Side-chain swaps in a minibinder against a bacterial DUF2442 protein

The target was a bacterial DUF2442 domain-containing protein, possibly a single domain of it, and the starting design was a 90-residue minibinder.

Target sequence: MYEHEGICYAETTSPGIRIIAVKPLPNRMLRVTFSNGEIRRFDTKKLKGPAFAPLAEDAVFENPIIFHGILTWADGTIDVAPETVYAESQIDEEVSA

Starting design: GHFHMEPPPMSAFKNGDKERETRVINSVLEAAKKVRSFSKEDQDDLRDIFSYFIKNGRKIAAKTGNQRLADAVQKVLDLLRAQGFVVDEQ

A model of the two together, with the target as the first chain:
């Protein structure tokens, strides 16, 4: 799991990645567009700990906000680094046509 | 290397990881100490980011009693005020 401390940092092997768009999907999933052009699916149930417990409520989960490249909910009281979202996300599954 | 302007992960202050809390606090304090040395574009981003840290830090500290976070918020405010760097604190 990639992790960093925010604000300003220098990375020699892992360039920063930003989230530029997010769309809630069924089953607590998000479709996430990243600064590198990738679009991936992220299962928010992978977010563990008391900080993320409120995401079990629809009113919280369905209202994400992107703030300076990070994913937030509940007026910024819940947030997650884009590197974490990217590392835990999945390529879109094949389309059932 | 690049420097990346990313808001501090405020969730770090809700999961009990003291080492991570310290790293986040130090990162914000270092940026605040040298805020005027950044480009104008970066200073504009930092205005929003410091406001985010201050507003959310106050809420979390009030709810959890996290005195280290409360102290860090005040130190950031003091540093910014000393440099005439105005942020939205409310």
């Amino acid at each position: 799991m990639y992790e960093h401390e925010g604000i300003c940092y220098a990375e020699t092997t892992s360039p920063g990645i930003r989230i530029i768009a997010v769309k809630p999907l069924p089953n607590r999933m998000l479709r996430v567009t990243f600064s590198n052009g990738e679009i991936r699916r992220f299962d928010t149930k992978k977010l563990k700990g008391p900080a993320f417990a409120p995401l079990a409520e629809d009113a919280v989960f369905e209202n994400p906000i992107i703030f300076h490249g990070i994913l937030t909910w509940a007026d910024g009281t819940i947030d997650v680094a884009p590197e974490t979202v990217y590392a835990e996300s999945q390529i879109d599954e094949e389309v059932s046509a | 290397g690049h420097f990346h302007m990313e808001p501090p992960p405020m969730s770090a202050f809700k999961n009990g990881d003291k080492e991570r809390e310290t790293r986040v606090i130090n990162s914000v304090l270092e940026a605040a100490k040298k805020v005027r040395s950044f480009s104008k574009e970066d200073q504009d981003d930092l205005r929003d980011i410091f406001s985010y840290f201050i507003k959310n830090g106050r809420k979390i500290a009030a709810k959890t009693g996290n005195q280290r976070l409360a102290d860090a918020v005040q130190k950031v405010l003091d540093l910014l005020r000393a440099q005439g760097f105005v942020v939205d604190e409310q």

The binder's N-terminal loop ran along the target's N-terminal region and I70. Its first helix met target A51, F52, T77 and D79, its second touched target E3 to I7, and its third lay against target F67, H68 and G76. All structures and binding outcomes here came from computation, not experiment. Each candidate carried swaps in the binder and was compared with the reference, the best design up to then.

1. P9L+V28Q presumably made the binder superior to the starting design. Binder P9 had rested on target E5, whereas L9 packed on target D79, V80 and A81. Binder Q28 gave up the valine's contact with target I7. The pose shifted, drawing binder N15 against target G49 and A51 and releasing binder E6. Leucine's reach toward a largely nonpolar patch plausibly helped, though neither swap was tested alone. This candidate became the reference.

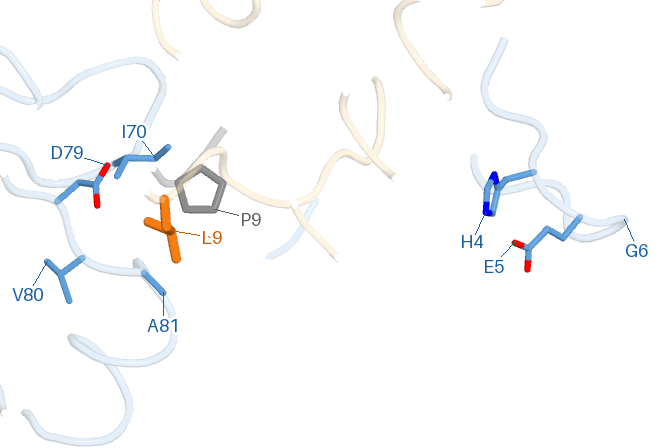
P9L near target E5, D79, V80 and A81, with the old side chain gray, the new one orange and target residues blue. These views use one predicted model apiece and draw its polar contacts as dashes; the text follows the consensus of the predictions, so the two can differ.

2. E41K sharply reduced predicted target engagement. Binder E41, in the third helix, had no steady target contact, yet the charge reversal left no reliable pose. The contacts did not explain this.

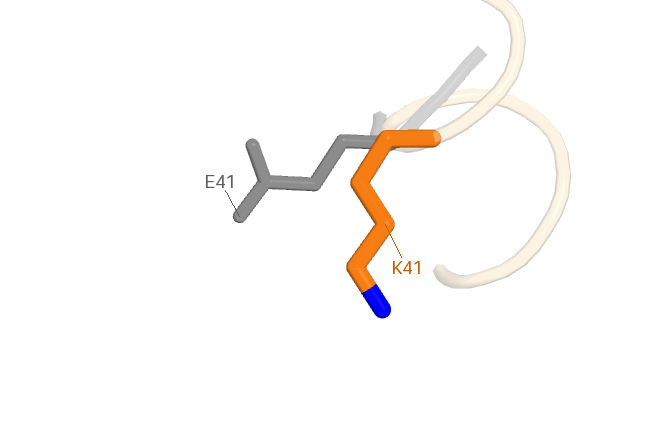
E41K overlaid on the earlier design's pose, with no target residue near enough to draw.

3. With F38W+N56T, the modelled interaction was greatly weakened. Binder W38 reached target I39 and D92 from a previously unengaged loop position, while T56 lost the asparagine's faint touch on target D75 to T77. The pose moved, separating binder P8 from target I70 and binder S11 from target F52. The new packing apparently did not repay those losses.

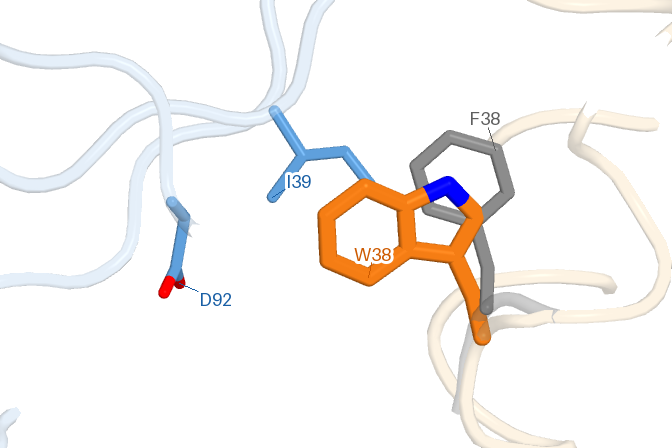
F38W near target I39 and D92, with the old binder overlaid on the new pose.

4. Engineered into the reference, M10R loosened predicted binding considerably. Binder M10, in the first helix, hydrogen-bonded to target D79 through its backbone. Arginine kept that bond and added packing and a hydrogen bond at target T77, but the pose shifted and binder K14 lost its own bond there. Extra contacts did not ensure a better design.

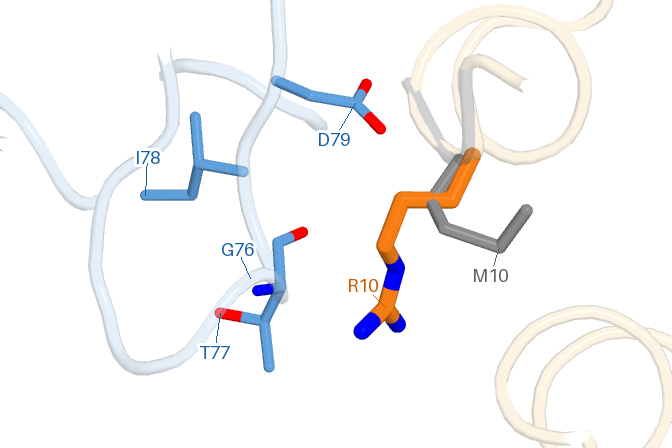
M10R beside target G76, T77, I78 and D79.

5. Against the reference, F3Y+Y52M lost on predicted affinity. Binder position 3 made no steady contact either way. In the third helix, binder M52 still packed on target F67 and G76 but could not replace the tyrosine's hydrogen bonds to target D79 and the G76 backbone. That was the likelier cost, despite a new bond from binder N56 to the backbone of target D75.

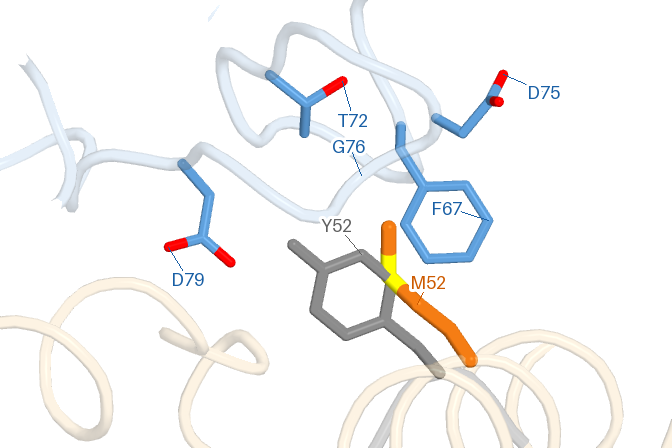
Y52M among target F67, T72, D75, G76 and D79.

6. M10I+E30R was predicted to bind far worse, and yielded no trustworthy pose. Binder M10 had bonded to the target only through its backbone, and E30, in the second helix, had no steady contact. Branched isoleucine may have suited the first helix poorly, but the swaps could not be separated.

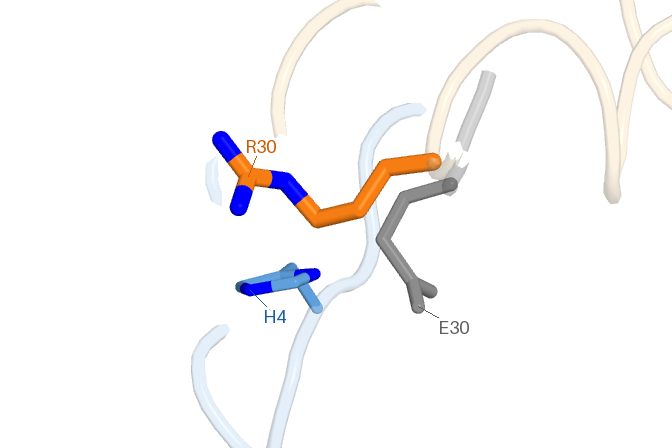
E30R near target H4, overlaid on the earlier design's pose.

7. N15R+D45N presumably left the binder inferior to the reference. Binder N15 had hydrogen-bonded to the backbone of target K48 and A51 and packed on G49 and A51, whereas arginine held nothing steadily. Binder N45 only grazed target H68, where aspartate had packed. In the shifted pose, binder S11 and K14 also lost contacts. A short amide seemed to suit this exposed backbone better than a long, charged chain.

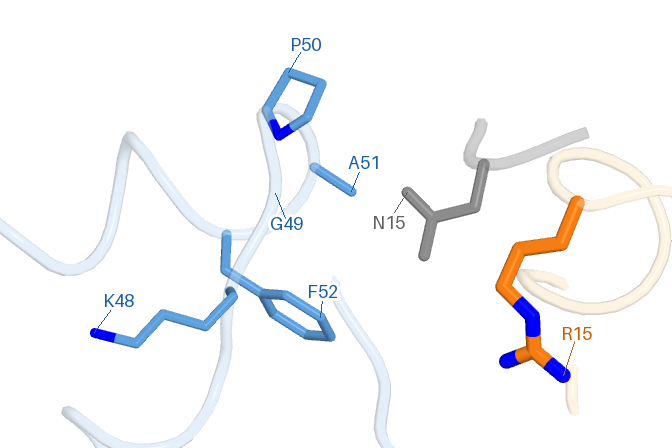
N15R beside the target stretch from K48 to F52.

8. K14I improved predicted target engagement. In the first helix, binder K14 had packed on target A51 and hydrogen-bonded to the T77 backbone. Isoleucine gave up that bond but covered both P50 and A51, small nonpolar residues suited to a hydrophobic partner. As the pose adjusted, binder N56 settled on target G76 and binder I60 on target T77. K14I joined P9L+V28Q in the reference.

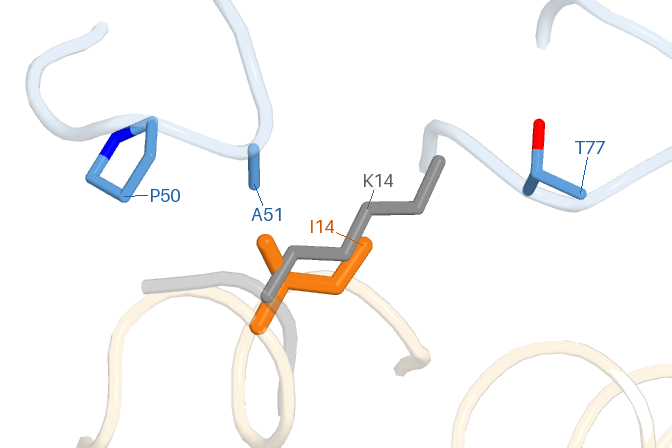
K14I with target P50, A51 and T77.

9. In the M10Y variant, the computed interaction was much weaker. The backbone bond to target D79 survived, but the ring added no contact. The pose shifted, and binder Y52, N56 and I60 left target T72, G76 and T77, respectively, suggesting that this position influenced how the third helix sat.

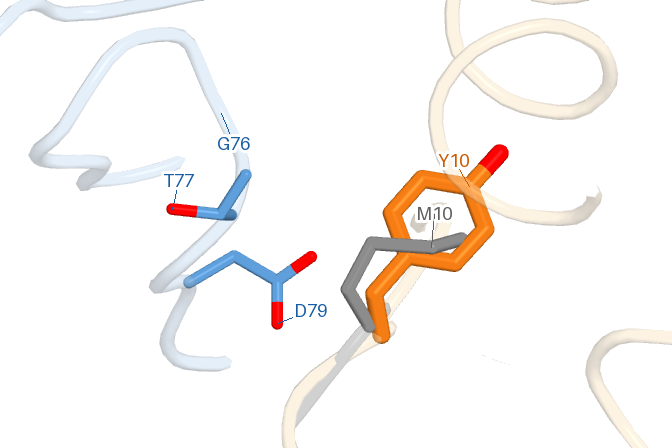
M10Y near target G76, T77 and D79.

10. M10K markedly loosened modelled binding. Lysine kept the backbone bond to target D79, packed on target T77 and hydrogen-bonded to the G76 backbone. However, the pose moved, and binder Y52 and N56 lost their packing on target G76. Charged, aromatic and branched replacements had now all fared badly here, though the contacts did not reveal what methionine itself supplied.

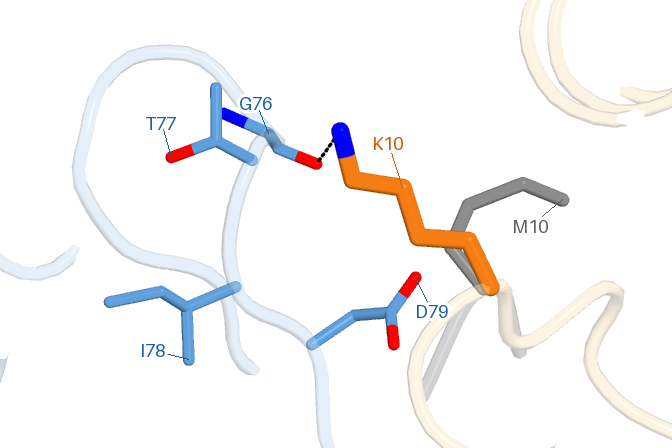
M10K alongside target G76 through D79.

11. E30V roughly tied with the reference on predicted affinity. Binder V30 packed on target H4 and E5, where glutamate had made no steady contact. Touching this polar loop evidently offered little, and the swap was not kept.

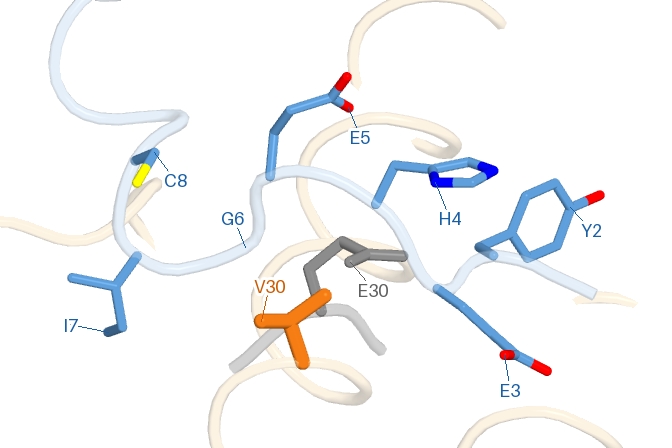
E30V facing target residues Y2 through C8.

12. Versus the reference, K34Q+Y52F was expected to bind far worse. Binder Q34, in the second helix, dropped the lysine's packing on target E5 and its bond to the E3 backbone. Binder F52 stayed on target F67 and G76 but left T72 and, lacking a hydroxyl, lost the hydrogen bonds to target G76 and D79. Binder N56 and I60 also disengaged. The missing hydroxyl was a plausible cause, though not isolated.

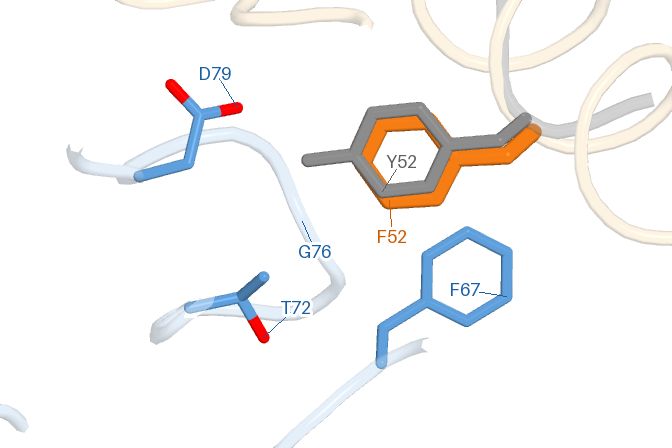
Y52F among target F67, T72, G76 and D79.

13. I14K+K34R presumably made the binder inferior. Binder K14 regained its bond to the target T77 backbone but left P50, while R34 lost the contacts with target E3 and E5. The packing of binder N56 and I60 that had arrived with isoleucine vanished, consistent with a preference for nonpolar contact at position 14.

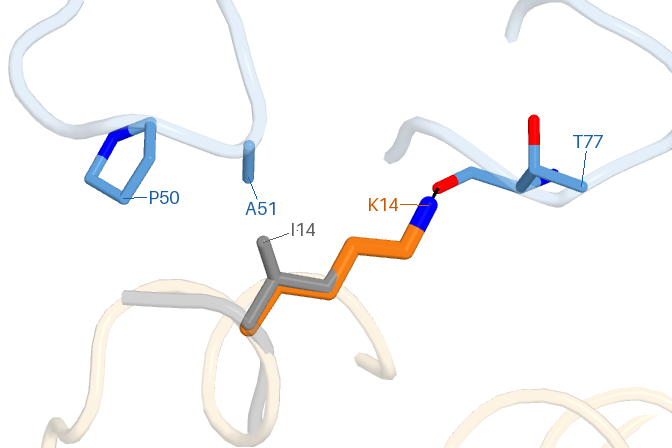
I14K with target P50, A51 and T77.

14. L9M+I14N greatly reduced predicted engagement. Binder M9 touched the same target residues as leucine, D79 to A81, but polar N14 kept only target A51 and let go of P50. The pose shifted and binder I60 left target T77. The contacts pointed toward position 14, without clearing M9.

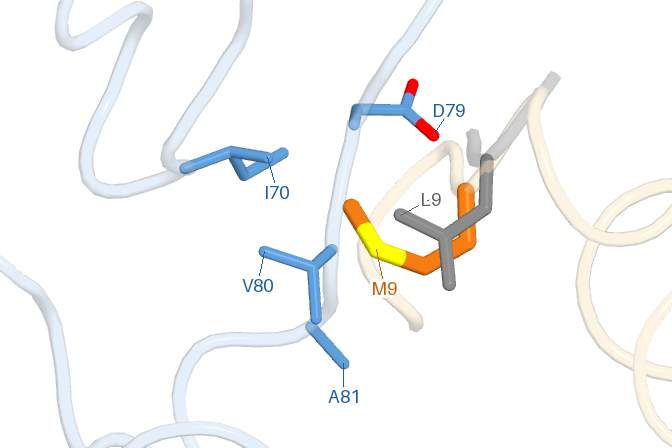
L9M near target I70, D79, V80 and A81.

15. With H4S+L9H, the modelled interaction was severely weakened. Binder position 4 only brushed the target before and after. Binder H9 kept target A81 but lost D79 and V80, and the altered pose cost binder N15 its bond to target K48 and binder I60 its packing. A polar ring probably fitted this patch less well than leucine.

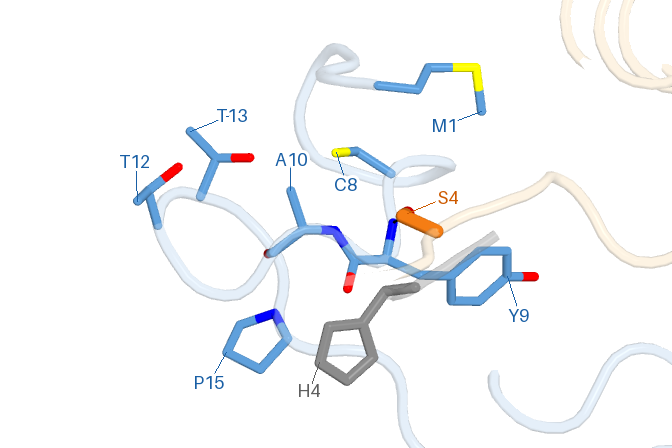
H4S near target M1, Y9, T12 and P15.

16. Introduced alone, Y52H loosened predicted binding. Histidine packed on target F67 and G76, but lost T72 and the hydrogen bonds to G76 and D79, while binder N56 and I60 came away. Although capable of hydrogen bonding, it was probably too short to stand in for tyrosine. Every replacement tried here had lost those same bonds.

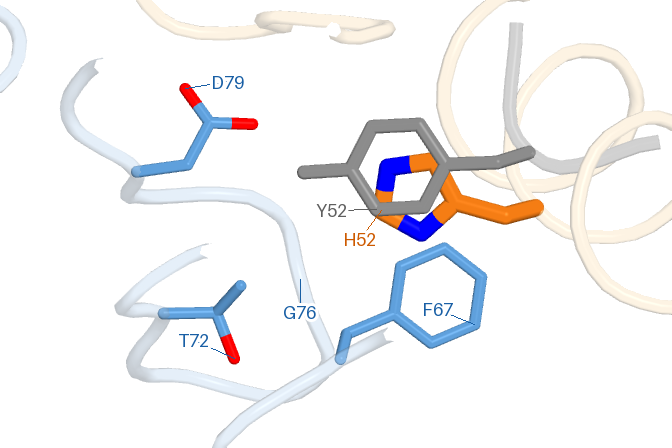
Y52H among target F67, T72, G76 and D79.

17. Against the reference, N15H+S27R lost heavily on predicted affinity. Binder H15 spread over target G49 to F52 and kept the bond to the A51 backbone, but not the one to K48. Binder R27, in the second helix, merely grazed target G6. Binder S11 lost target F52, perhaps crowded out by the ring, and binder I60 lost target T77.

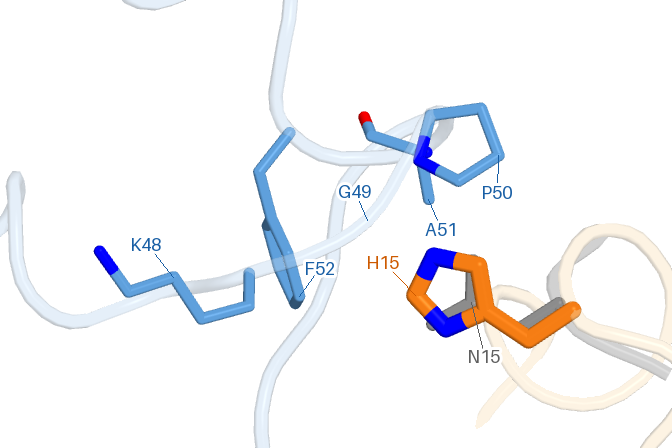
N15H beside the target stretch from K48 to F52.

18. K34N was predicted to bind about as well as the reference, and was not adopted. Binder N34 lost the lysine's contacts with target E3 and E5 at no clear cost. This suggested that the earlier candidates pairing swaps at position 34 with Y52F or I14K had suffered mainly from those partners.

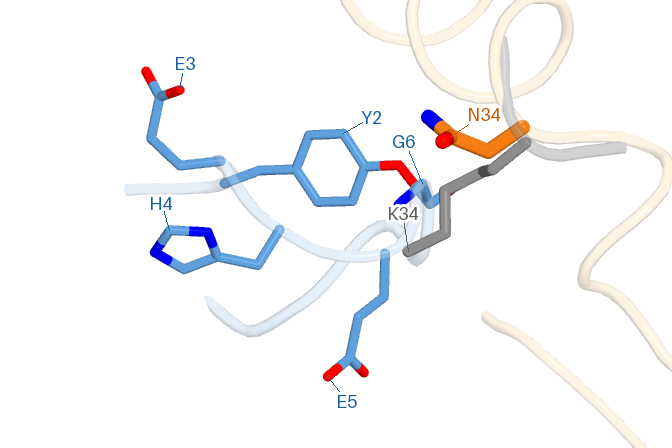
K34N facing target residues Y2 through G6.

19. E6R presumably left the binder on par with the reference. Binder E6 had only brushed target T12. Arginine packed on target H4, I70 and P82, bonded to the I17 backbone and formed a salt bridge with E83. However, the pose shifted, and binder S11, N15 and I60 lost contacts with target F52, K48 and T77, respectively. Gains and losses seemed to cancel, so the reference stayed.

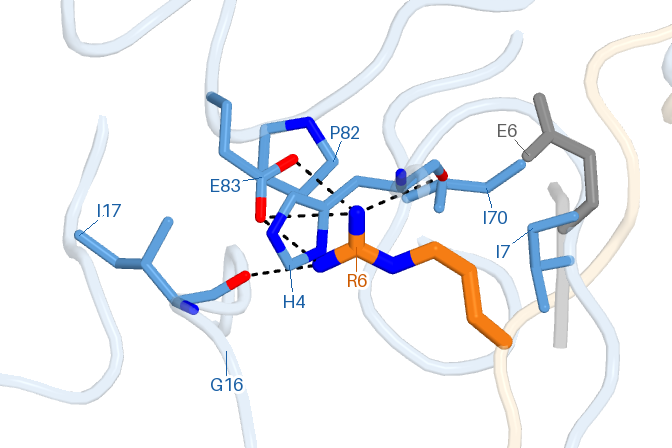
E6R near target H4, I17, I70, P82 and E83, with the old binder overlaid on the new pose.

The best design was candidate 8, carrying P9L+V28Q+K14I. It was predicted to bind far better than the start, with a confidently modelled interface.

Final design: GHFHMEPPLMSAFINGDKERETRVINSQLEAAKKVRSFSKEDQDDLRDIFSYFIKNGRKIAAKTGNQRLADAVQKVLDLLRAQGFVVDEQ

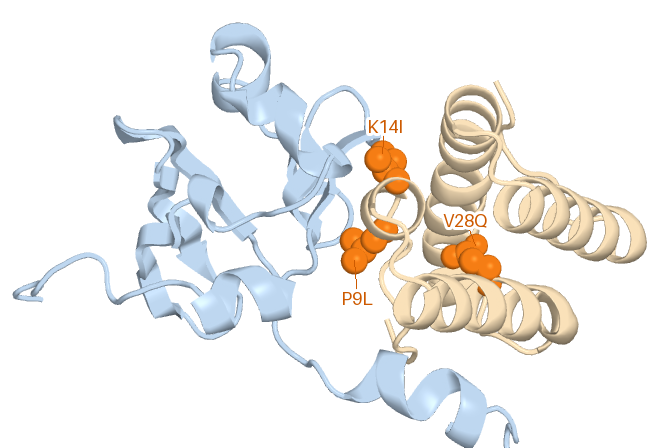
The final complex, with the target pale blue, the binder pale orange and side chains differing from the start as orange spheres.

The predictions favored a binder centered on target D79 and the nearby nonpolar patches. They preferred aliphatic side chains at binder position 9, with leucine on target D79 to A81, and at position 14, with isoleucine on target P50 and A51. Binder Y52 combined ring packing with hydrogen bonds to target G76 and D79, and the compact amide of N15 suited the backbone of target K48 and A51. Methionine remained the choice at position 10. Binder S11, also bonded to target D79, and D48, against target F67 and H68, supported the interface but were never varied.

The predictions disfavored polar residues at binder positions 9 and 14, larger ones at 15, the replacements tried at 10 and 52, and lysine at 41. Contacts with the target's N-terminal loop mattered little, and new contacts brought no gain when they came at the expense of the first and third helices' hold on the target.